Scientist: The target is a PRC-barrel domain-containing protein from the Terrabacteria group, with this sequence: MAEVTVRDIMDATAYDRSEVEIGPVREVFLDDASGQPTFALIGRGLFNLRSALVPLRGSRLVEGKLILSVSAEAVASAPAWSVEDGLTEDQQQRIYEHFALTDIADGKEHATNA

The starting antibody Fv is: VH: EVQLQESGPSLVKPSQTLSLTCSVTGDSITSGFWSWIRKFPGNKLEYMGYIFDDGSTNYHPSLKSRISITRDTSKNQYYLQLNSVTTEDTATYYCASTDDGVWGAGTTVTVSS VL: DIVLTQSPATLSVTPGDSVSLSCRASQSIRAFLHWYQQKSHESPRLLIKYASTLASGIPSRFSGSGSGTDFTLSINSVETEDFGMYFCQQANSITLTFGGGTKLEIK

The predicted pose of the binder on its target:
């Protein structure tokens, strides 16, 4: 994400890690300490009237496409989040937990020799 | 499969309230976004408004003063009320699932004295 | 409101021709444009979602392209069943709007 601006992210369309289209970026949330973009609010559904809050960690921006590190399935199953007062640390943790639980992207294996 | 069916009067007099019902089968109206759309003579389409899963609504700004969209989840129906109609409200009215892109068959409403 | 301008208003063709229909937005709508077909006495049918993705059950002779403000629906080798109205619709803003339509008719 070096040299990616907030405006570049705001103007982008989000895609999942397999480049399946999700929806428009509606809002970008910054980490208070670092000033870096950490979460985005993404419109989703056919008319983009639903919203999903997604982590930007591991994402990349390519020619107006924001390619997320998460799957479209995990985004579609995300619960509604209230963000009226910004993102608390507790909300951020619950977002990370949702995507870690529903999206087994790092490929951790259970013990198979039992 | 979601299916939608509009019902209501085909003729309404100017200044009256147009009331339409959308009956939905194959899905719950609490699990999607549900809209009213109309097509004027001359084929112009207009989104009138939508009711969301939480029951909140969004209305086209030009209609906001006279439109109401409501629902009855026990009947799996949602409703359009359009107040103070004029001949310019003559149109075919559709209900639609916005999540599925599925439309009802439409009902033609004529506003005439 | 985001205004969508469709052109031409009417397109007269012979079955077998290939055609392109234009939809132009008054401001960028990214790729959040859908195309619908409406035949006489039928409800609208979704053809293309997100500018370029074929909707379920739509023949591959239909295709969509474009992003930003300029969008195209293409029909490769028009069949007699394709005559009717075509509408674009934007989903970039929560106030959804439609284009004025293009009538595809037999020459």
């Amino acid at each position: 994400m070096a040299e990616v601006t907030v405006r570049d992210i705001m103007d982008a369309t989000a895609y999942d890690r397999s480049e399946v289209e999700i929806g428009p970026v509606r809002e970008v949330f910054l980490d208070d300490a670092s000033g870096q973009p950490t979460f985005a609010l993404i419109g989703r559904g056919l008319f983009n009237l639903r919203s999903a809050l997604v982590p930007l960690r591991g994402s990349r921006l390519v020619e107006g496409k924001l390619i997320l590190s998460v799957s479209a399935e995990a985004v579609a199953s995300a619960p509604a989040w209230s963000v009226e007062d910004g993102l608390t640390e507790d909300q951020q943790q619950r977002i990370y937990e949702h995507f870690a639980l529903t999206d087994i992207a790092d490929g951790k294996e259970h013990a198979t020799n039992a | 499969e979601v299916q939608l069916q509009e019902s209501g009067p085909s003729l309404v007099k100017p200044s009256q309230t147009l009331s339409l019902t959308c009956s939905v089968t194959g899905d719950s109206i609490t699990s999607g976004f549900w809209s009213w759309i109309r097509k004027f003579p001359g084929n112009k389409l207009e989104y009138m408004g939508y009711i969301f899963d939480d029951g909140s609504t969004n209305y086209h700004p030009s209609l906001k003063s006279r439109i109401s969209i409501t629902r009855d989840t026990s009947k799996n129906q949602y409703y359009l009320q359009l107040n103070s109609v004029t001949t310019e409200d003559t149109a075919t009215y559709y209900c639609a699932s916005t999540d599925d892109g599925v439309w009802g068959a439409g009902t033609t409403v004529t506003v005439s004295s | 409101d985001i205004v969508l301008t469709q052109s031409p208003a009417t397109l007269s063709v012979t079955p077998g021709d290939s055609v392109s229909l234009s939809c132009r937005a008054s401001q960028s709508i990214r790729a959040f444009l859908h195309w619908y077909q409406q035949k006489s006495h039928e409800s609208p049918r979704l053809l293309i979602k997100y500018a370029s993705t074929l909707a379920s059950g739509i023949p591959s002779r239909f295709s969509g392209s474009g992003s930003g403000t300029d969008f195209t629906l293409s029909i490769n080798s028009v069949e007699t069943e394709d005559f009717g109205m075509y509408f674009c619709q934007q989903a970039n803003s929560i106030t959804l709007t439609f284009g004025g339509g293009t009538k595809l008719e037999i020459k």

Colleague: All the structures and binding outcomes we discuss are computed predictions, not measurements.

Scientist: Numbering each chain sequentially, is predicted binding worse or better with valine in place of VL Phe32?

Colleague: Better, so this becomes the baseline. In CDR-L1, phenylalanine lies against target Thr13, Gly23, Pro24 and Asn48, while valine keeps only Pro24. VL His34 loses contact with target Phe47, but new hydrogen bonds reach the target backbone, from VH Thr98 to Phe47 and from VL Tyr50 to Ile22. The smaller side chain may let the other loops settle closer.

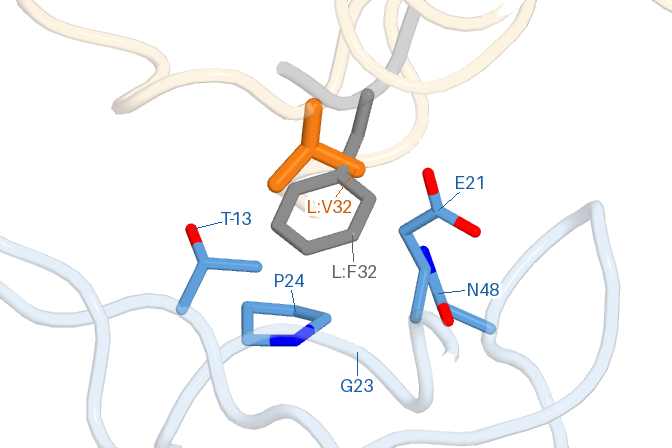
Valine (orange) in place of VL Phe32 (gray), with target Thr13, Gly23, Pro24 and Asn48 in blue. These views use one predicted model apiece and draw its polar contacts as dashes; only those that persist from model to model count as bonds in the text.

Scientist: If we put asparagine in place of VL Ala31, would binding suffer?

Colleague: No, it is predicted to improve, and we keep the substitution. Alanine only grazes target Thr13. Asparagine rests against it and hydrogen bonds to both Thr13 and Tyr15, so its amide seems a good match for these two target hydroxyls.

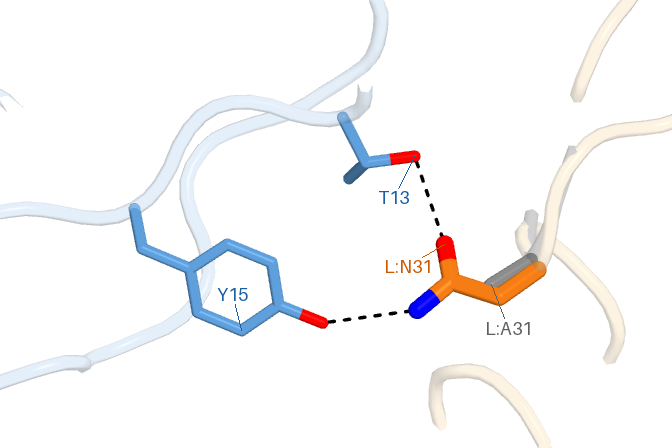
Asparagine in place of VL Ala31, beside target Thr13 and Tyr15.

Scientist: True or false: methionine in place of VL Leu96 would cost some binding.

Colleague: True, the predicted loss is large, so leucine stays. This CDR-L3 residue sits against target Phe47. The variant has no reliable modelled position on the target, so I can only infer that branched leucine supports the ring better than a longer, more flexible chain.

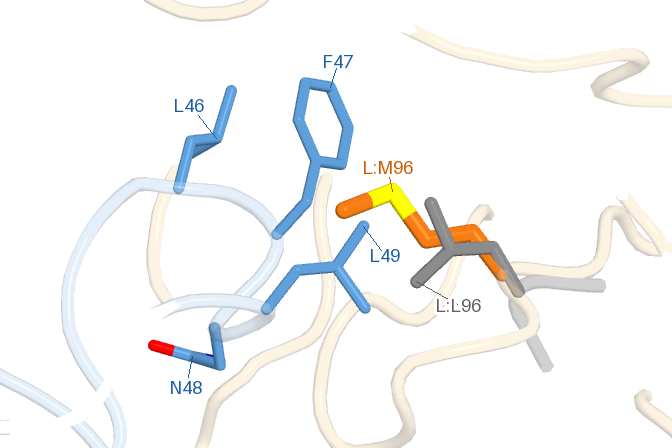
Methionine in place of VL Leu96, overlaid on the baseline pose near target Phe47.

Scientist: Is binding worse or better with histidine in place of VH Phe33?

Colleague: Neither; the prediction is about the same, and the baseline stands. Phenylalanine in CDR-H1 leans on target Arg50. Histidine does too, adding a hydrogen bond to it and contact with target Leu49, yet these extra contacts bring no clear gain.

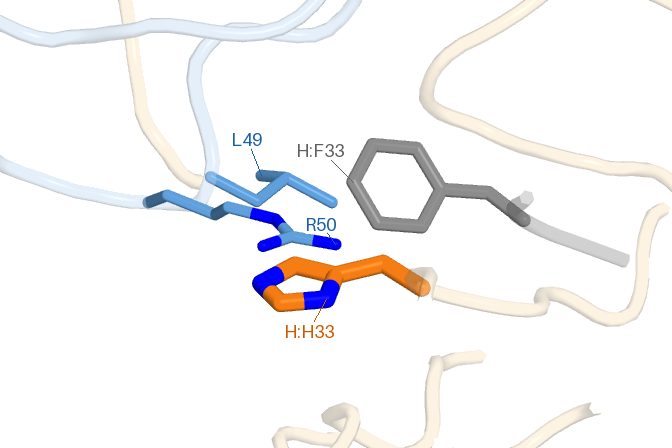
Histidine in place of VH Phe33, with target Leu49 and Arg50.

Scientist: Would binding suffer with lysine in place of VL His34?

Colleague: Yes, severely in the prediction, so we retain histidine. At the end of CDR-L1, it touches target Leu46 and hydrogen bonds to its backbone. No dependable complex emerges with lysine, perhaps because its charge is hard to bury beside a hydrophobic residue.

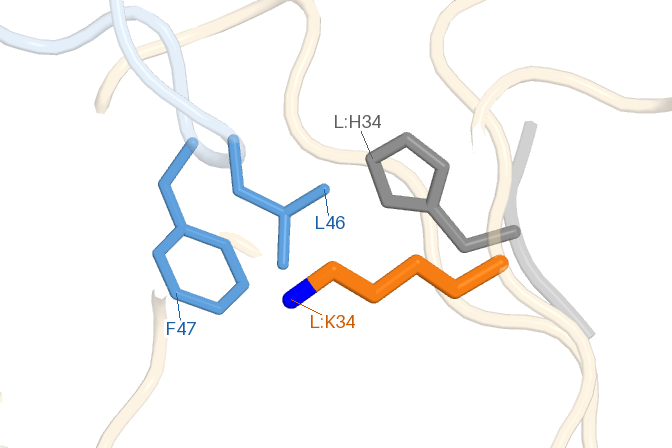
Lysine in place of VL His34, overlaid on the baseline pose near target Leu46 and Phe47.

Scientist: True or false: leucine in place of VL Asn92 would weaken binding.

Colleague: True, modelled binding falls sharply, and the baseline is unchanged. This CDR-L3 asparagine uses its backbone to hydrogen bond with target Arg26. Leucine could in principle do the same, and the variant cannot be placed with confidence, so the contacts don't explain the loss.

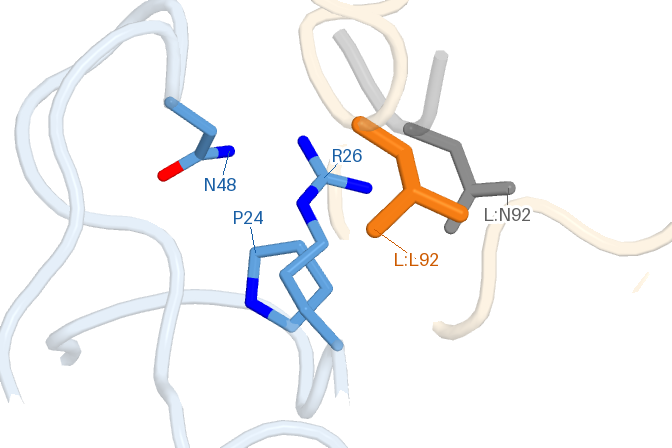
Leucine in place of VL Asn92, overlaid on the baseline pose near target Pro24, Arg26 and Asn48.

Scientist: Does binding come out worse or better with lysine in place of VL Tyr50?

Colleague: Far worse, by prediction, so tyrosine remains. From CDR-L2 it spreads across target Thr13, Glu21 and Gly23 and hydrogen bonds to Asn48. Lysine might seem suited to the glutamate, but it yields no trustworthy arrangement. A slender chain probably cannot replace the broad ring.

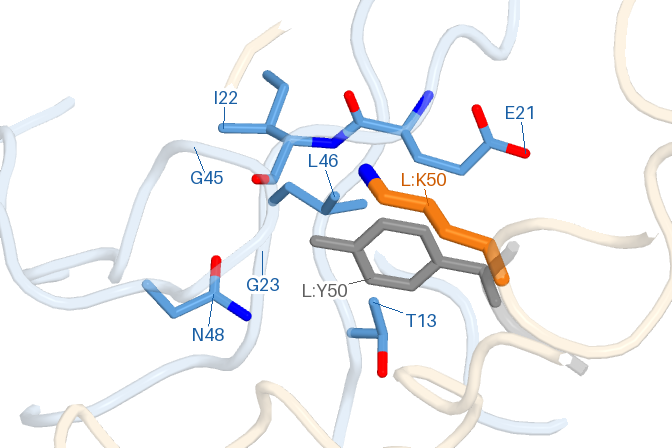
Lysine in place of VL Tyr50, overlaid on the baseline pose near target Thr13, Glu21, Gly23 and Asn48.

Scientist: Suppose one step puts histidine in place of VH Phe33 and serine in place of both VH Thr98 and VL Gln89. Would binding suffer?

Colleague: Yes, it is expected to, and none of these is kept. VH His33 touches target Leu49 and Arg50, while VH Ser98 in CDR-H3 holds target Phe47 through packing and a backbone hydrogen bond. VL Ser89 in CDR-L3 loses glutamine's contact with that ring. New contacts from VH Ile37 to target Phe47 and VH Phe52 to target Leu49 don't make up the difference. Shortening VL Gln89 may be the cost, but this step doesn't isolate it.

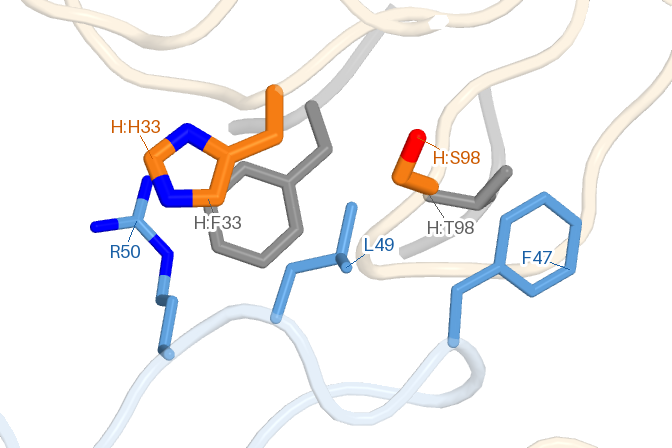
Serine in place of VH Thr98 and histidine in place of VH Phe33, near target Phe47, Leu49 and Arg50, with the old binder overlaid on the new pose.

Scientist: True or false: lysine in place of VL Asn31 would give up some binding.

Colleague: True, computed binding drops, so asparagine stays. Lysine only brushes target Thr13 and Tyr15, losing the hydrogen bonds to both. VL Tyr50 also slips off target Thr13, although VH Phe52 picks up target Leu49. With alanine also poorer, the amide's reach and bonding appear to matter.

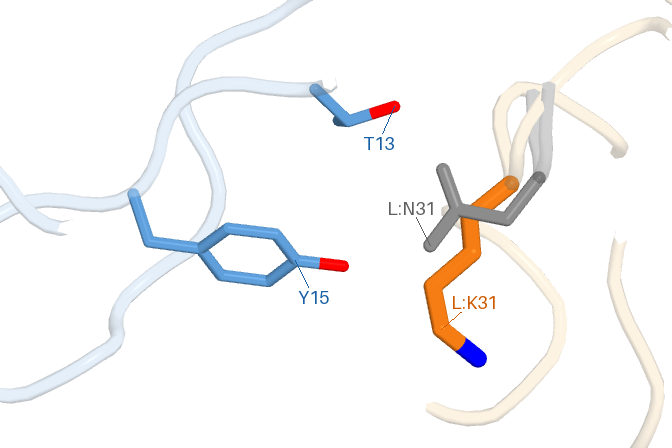
Lysine in place of VL Asn31, beside target Thr13 and Tyr15.

Scientist: Is binding worse or better with phenylalanine in place of VH Thr98, asparagine in place of VL Thr53 and lysine in place of VL Asn92?

Colleague: Much worse in the prediction, and all three are dropped. In the baseline, VH Thr98 touches target Phe47, VL Thr53 in CDR-L2 hydrogen bonds to target Glu21, and VL Asn92 bonds to target Arg26. The variant's placement is too uncertain to read. A new ring could crowd target Phe47, but any of the substitutions might be responsible.

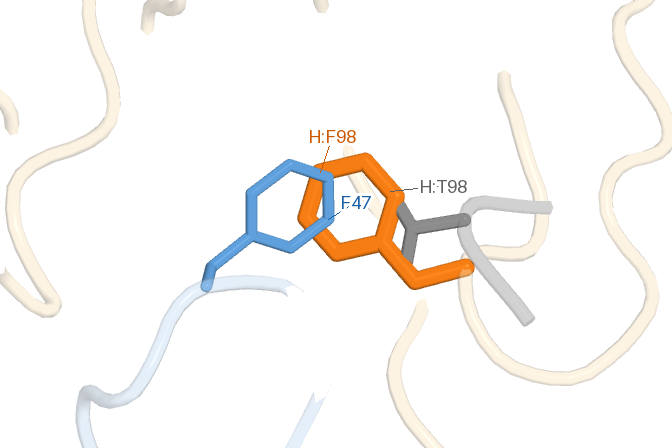
Phenylalanine in place of VH Thr98, overlaid on the baseline pose near target Phe47.

Scientist: If we put aspartate in place of VH Gly32, would binding suffer?

Colleague: No, predicted binding improves, giving a new baseline. This CDR-H1 glycine has no consistent target contact. Aspartate just reaches target Arg50, and VH Thr98 gains a hydrogen bond between its backbone and that of target Leu46. Charge attraction or a shift in the loops could be helping, as the direct contact is slight.

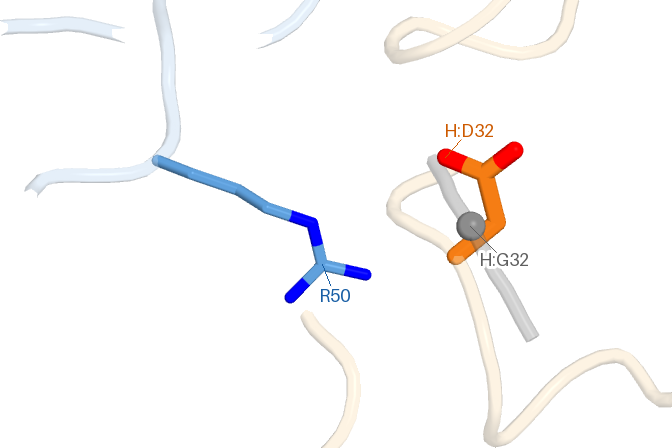
Aspartate in place of VH Gly32, near target Arg50, with the old binder overlaid on the new pose.

Scientist: True or false: lysine in place of VL Ala91 would cost binding.

Colleague: True, a great deal is predicted to be lost, so we keep alanine. It nestles against target Phe47 from CDR-L3, and its backbone hydrogen bonds to target Asn48. Lysine gives no convincing complex, probably because there is little room for a long, charged chain beside that ring.

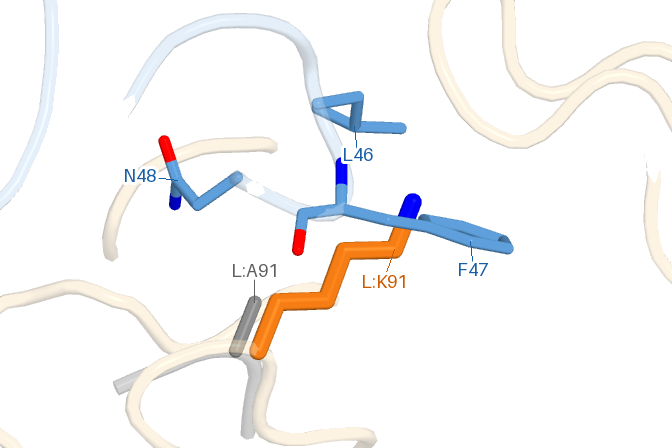
Lysine in place of VL Ala91, overlaid on the baseline pose near target Leu46, Phe47 and Asn48.

Scientist: Is binding worse or better with aspartate in place of VH Phe52, serine in place of VH Thr98 and leucine in place of VL Asn92?

Colleague: Better, as modelled, and all three join the baseline. Neither residue at VH position 52, in CDR-H2, makes a lasting target contact. VH Ser98 preserves threonine's backbone bonds to target Leu46 and Phe47 and its packing against Phe47 and Leu49. VL Leu92 keeps the backbone bond to target Arg26 and adds contact with target Pro24, which VL Arg30 gives up. VH Tyr47 and Ala96 now meet target Phe47, and VH Asp99 meets target Gly45.

Scientist: But that leucine is very damaging on its own.

Colleague: On an earlier baseline, yes, and the serine also appears in a losing combination. Their effects seem to depend on their surroundings, so no single substitution gets the credit.

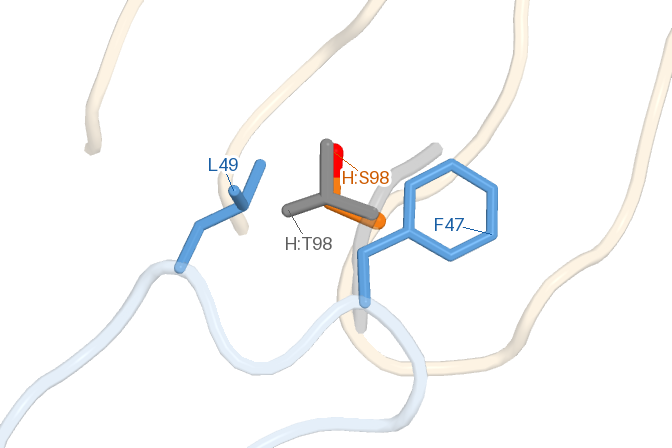
Serine in place of VH Thr98, beside target Phe47 and Leu49.

Scientist: Would binding suffer with histidine in place of VL Arg30?

Colleague: Yes, the predicted drop is steep, and arginine stays. From CDR-L1 it hydrogen bonds to the backbone of target Met10, Ala12 and Val25 and rests on Asp11. Histidine keeps only the Asp11 contact, presumably lacking the reach and the multiple donors. VL Tyr50 also loses target Thr13 and Gly23, and VH Asp99 loses target Gly45.

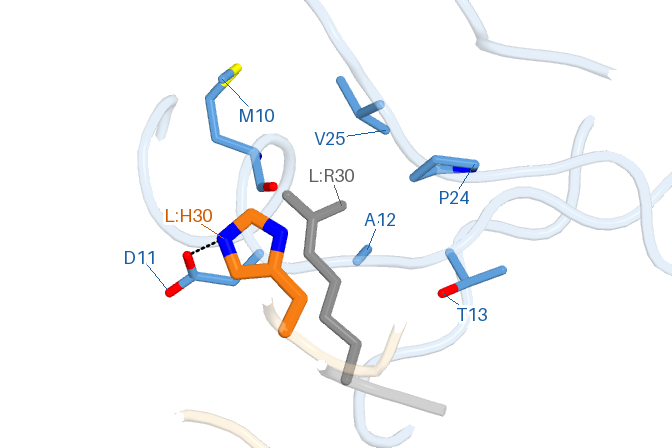
Histidine in place of VL Arg30, with target Met10, Asp11, Ala12 and Val25.

Scientist: True or false: leucine in place of VL Ile94 would sacrifice some binding.

Colleague: False; predicted binding holds about steady, and the baseline keeps isoleucine. Both touch target Leu49 from CDR-L3, and leucine also reaches target Arg26. Either hydrophobic shape seems adequate.

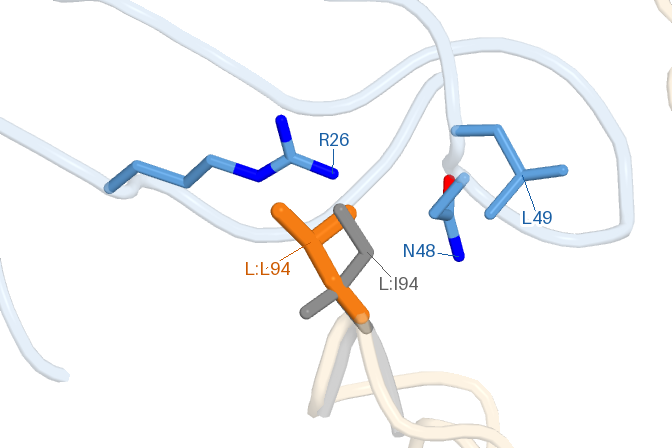
Leucine in place of VL Ile94, near target Arg26 and Leu49.

Scientist: Is binding worse or better with glutamate in place of VL Arg30, arginine in place of VL Tyr50 and aspartate in place of VL Thr53?

Colleague: It is predicted to be far worse, so none carries forward. VL Glu30 loses arginine's bonds to the target backbone and merely skims Pro24; a carboxylate cannot donate hydrogen bonds to carbonyls. VL Arg50 touches only target Glu21, while VL Asp53 loses threonine's hold on that glutamate, possibly through repulsion. VL Asn31 also loses its bonds to target Thr13 and Tyr15, and VH Ser98 parts from target Leu49. The blame can't be assigned to one substitution.

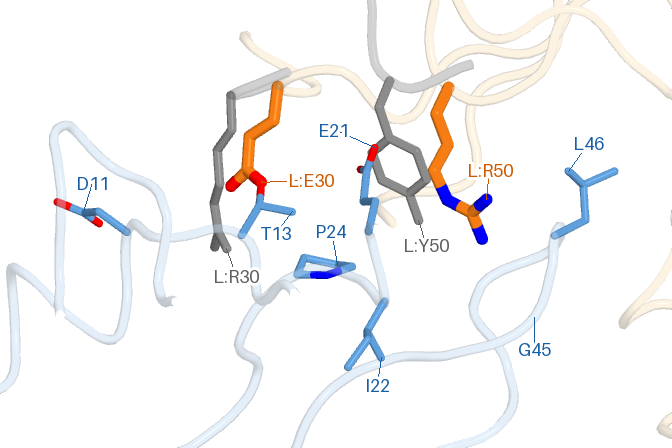
Arginine in place of VL Tyr50 and glutamate in place of VL Arg30, with target Asp11, Thr13, Glu21 and Pro24.

Scientist: With only arginine in place of VL Tyr50, would binding suffer?

Colleague: Yes, computed binding weakens, and tyrosine is retained. Arginine forms a salt bridge with target Glu21 but gives up the packing against Thr13 and Gly23 and the hydrogen bonds to Asn48 and the Ile22 backbone. VL Asn31 loses its bond to target Thr13, while VH Ser98 and Asp99 lose target Leu49 and Gly45, respectively. As with lysine, a complementary charge apparently cannot repay the loss of tyrosine's fit.

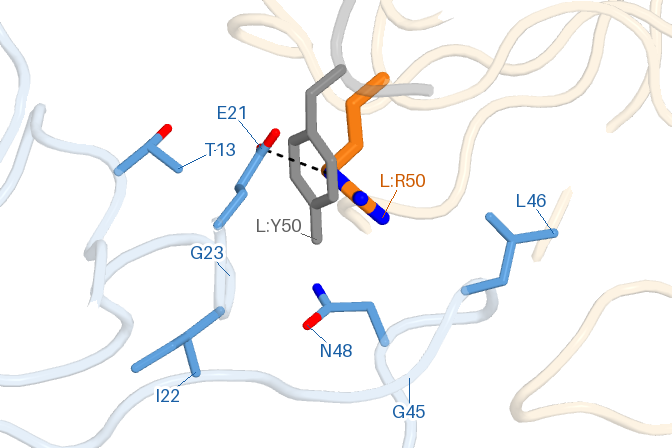
Arginine in place of VL Tyr50, with target Thr13, Glu21, Ile22, Gly23 and Asn48.

Scientist: Which design comes out best overall?

Colleague: The one with VH Asp32, Asp52 and Ser98 and VL Asn31, Val32 and Leu92. It is predicted to bind far better than the starting design, with a confidently modelled interface. Its sequence is: VH: EVQLQESGPSLVKPSQTLSLTCSVTGDSITSDFWSWIRKFPGNKLEYMGYIDDDGSTNYHPSLKSRISITRDTSKNQYYLQLNSVTTEDTATYYCASSDDGVWGAGTTVTVSS VL: DIVLTQSPATLSVTPGDSVSLSCRASQSIRNVLHWYQQKSHESPRLLIKYASTLASGIPSRFSGSGSGTDFTLSINSVETEDFGMYFCQQALSITLTFGGGTKLEIK

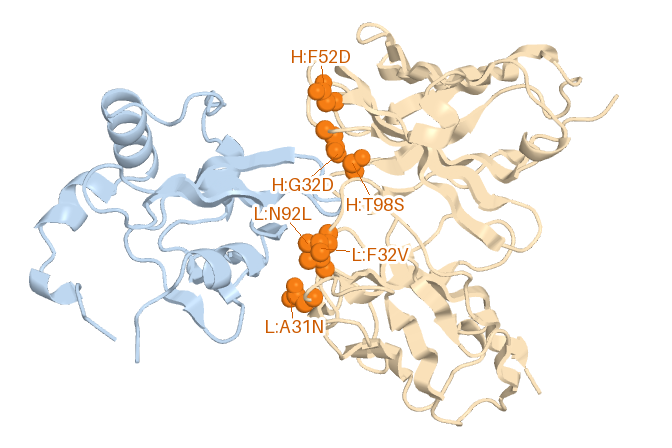
The whole final complex, with the target pale blue, the binder pale orange and the side chains that differ from the start as orange spheres.

Scientist: So what does this target want from a binder?

Colleague: The predictions favor a snug, uncharged pocket for target Phe47, lined by residues including VL Gln89, Ala91 and Leu96, with a small residue at VH position 98 bonding backbone to backbone. Beside it, VL His34 holds target Leu46, and isoleucine or leucine at VL position 94 covers target Leu49. Target Arg50 is met by a ring at VH position 33 and salt bridges from VH Asp53 and Asp99, with VH Asp32 a helpful neighbor.

They also favor VL Arg30 for bonding to the target backbone, VL Asn31 for the hydroxyls of target Thr13 and Tyr15, compact VL Val32 against target Pro24, and the broad ring of VL Tyr50. They argue against lysine at VL positions 31, 34, 50 and 91, arginine at VL 50, histidine at VL 30 and methionine at VL 96. VL Leu92 is favored only as part of a combination, so it should be judged together with the substitutions around it.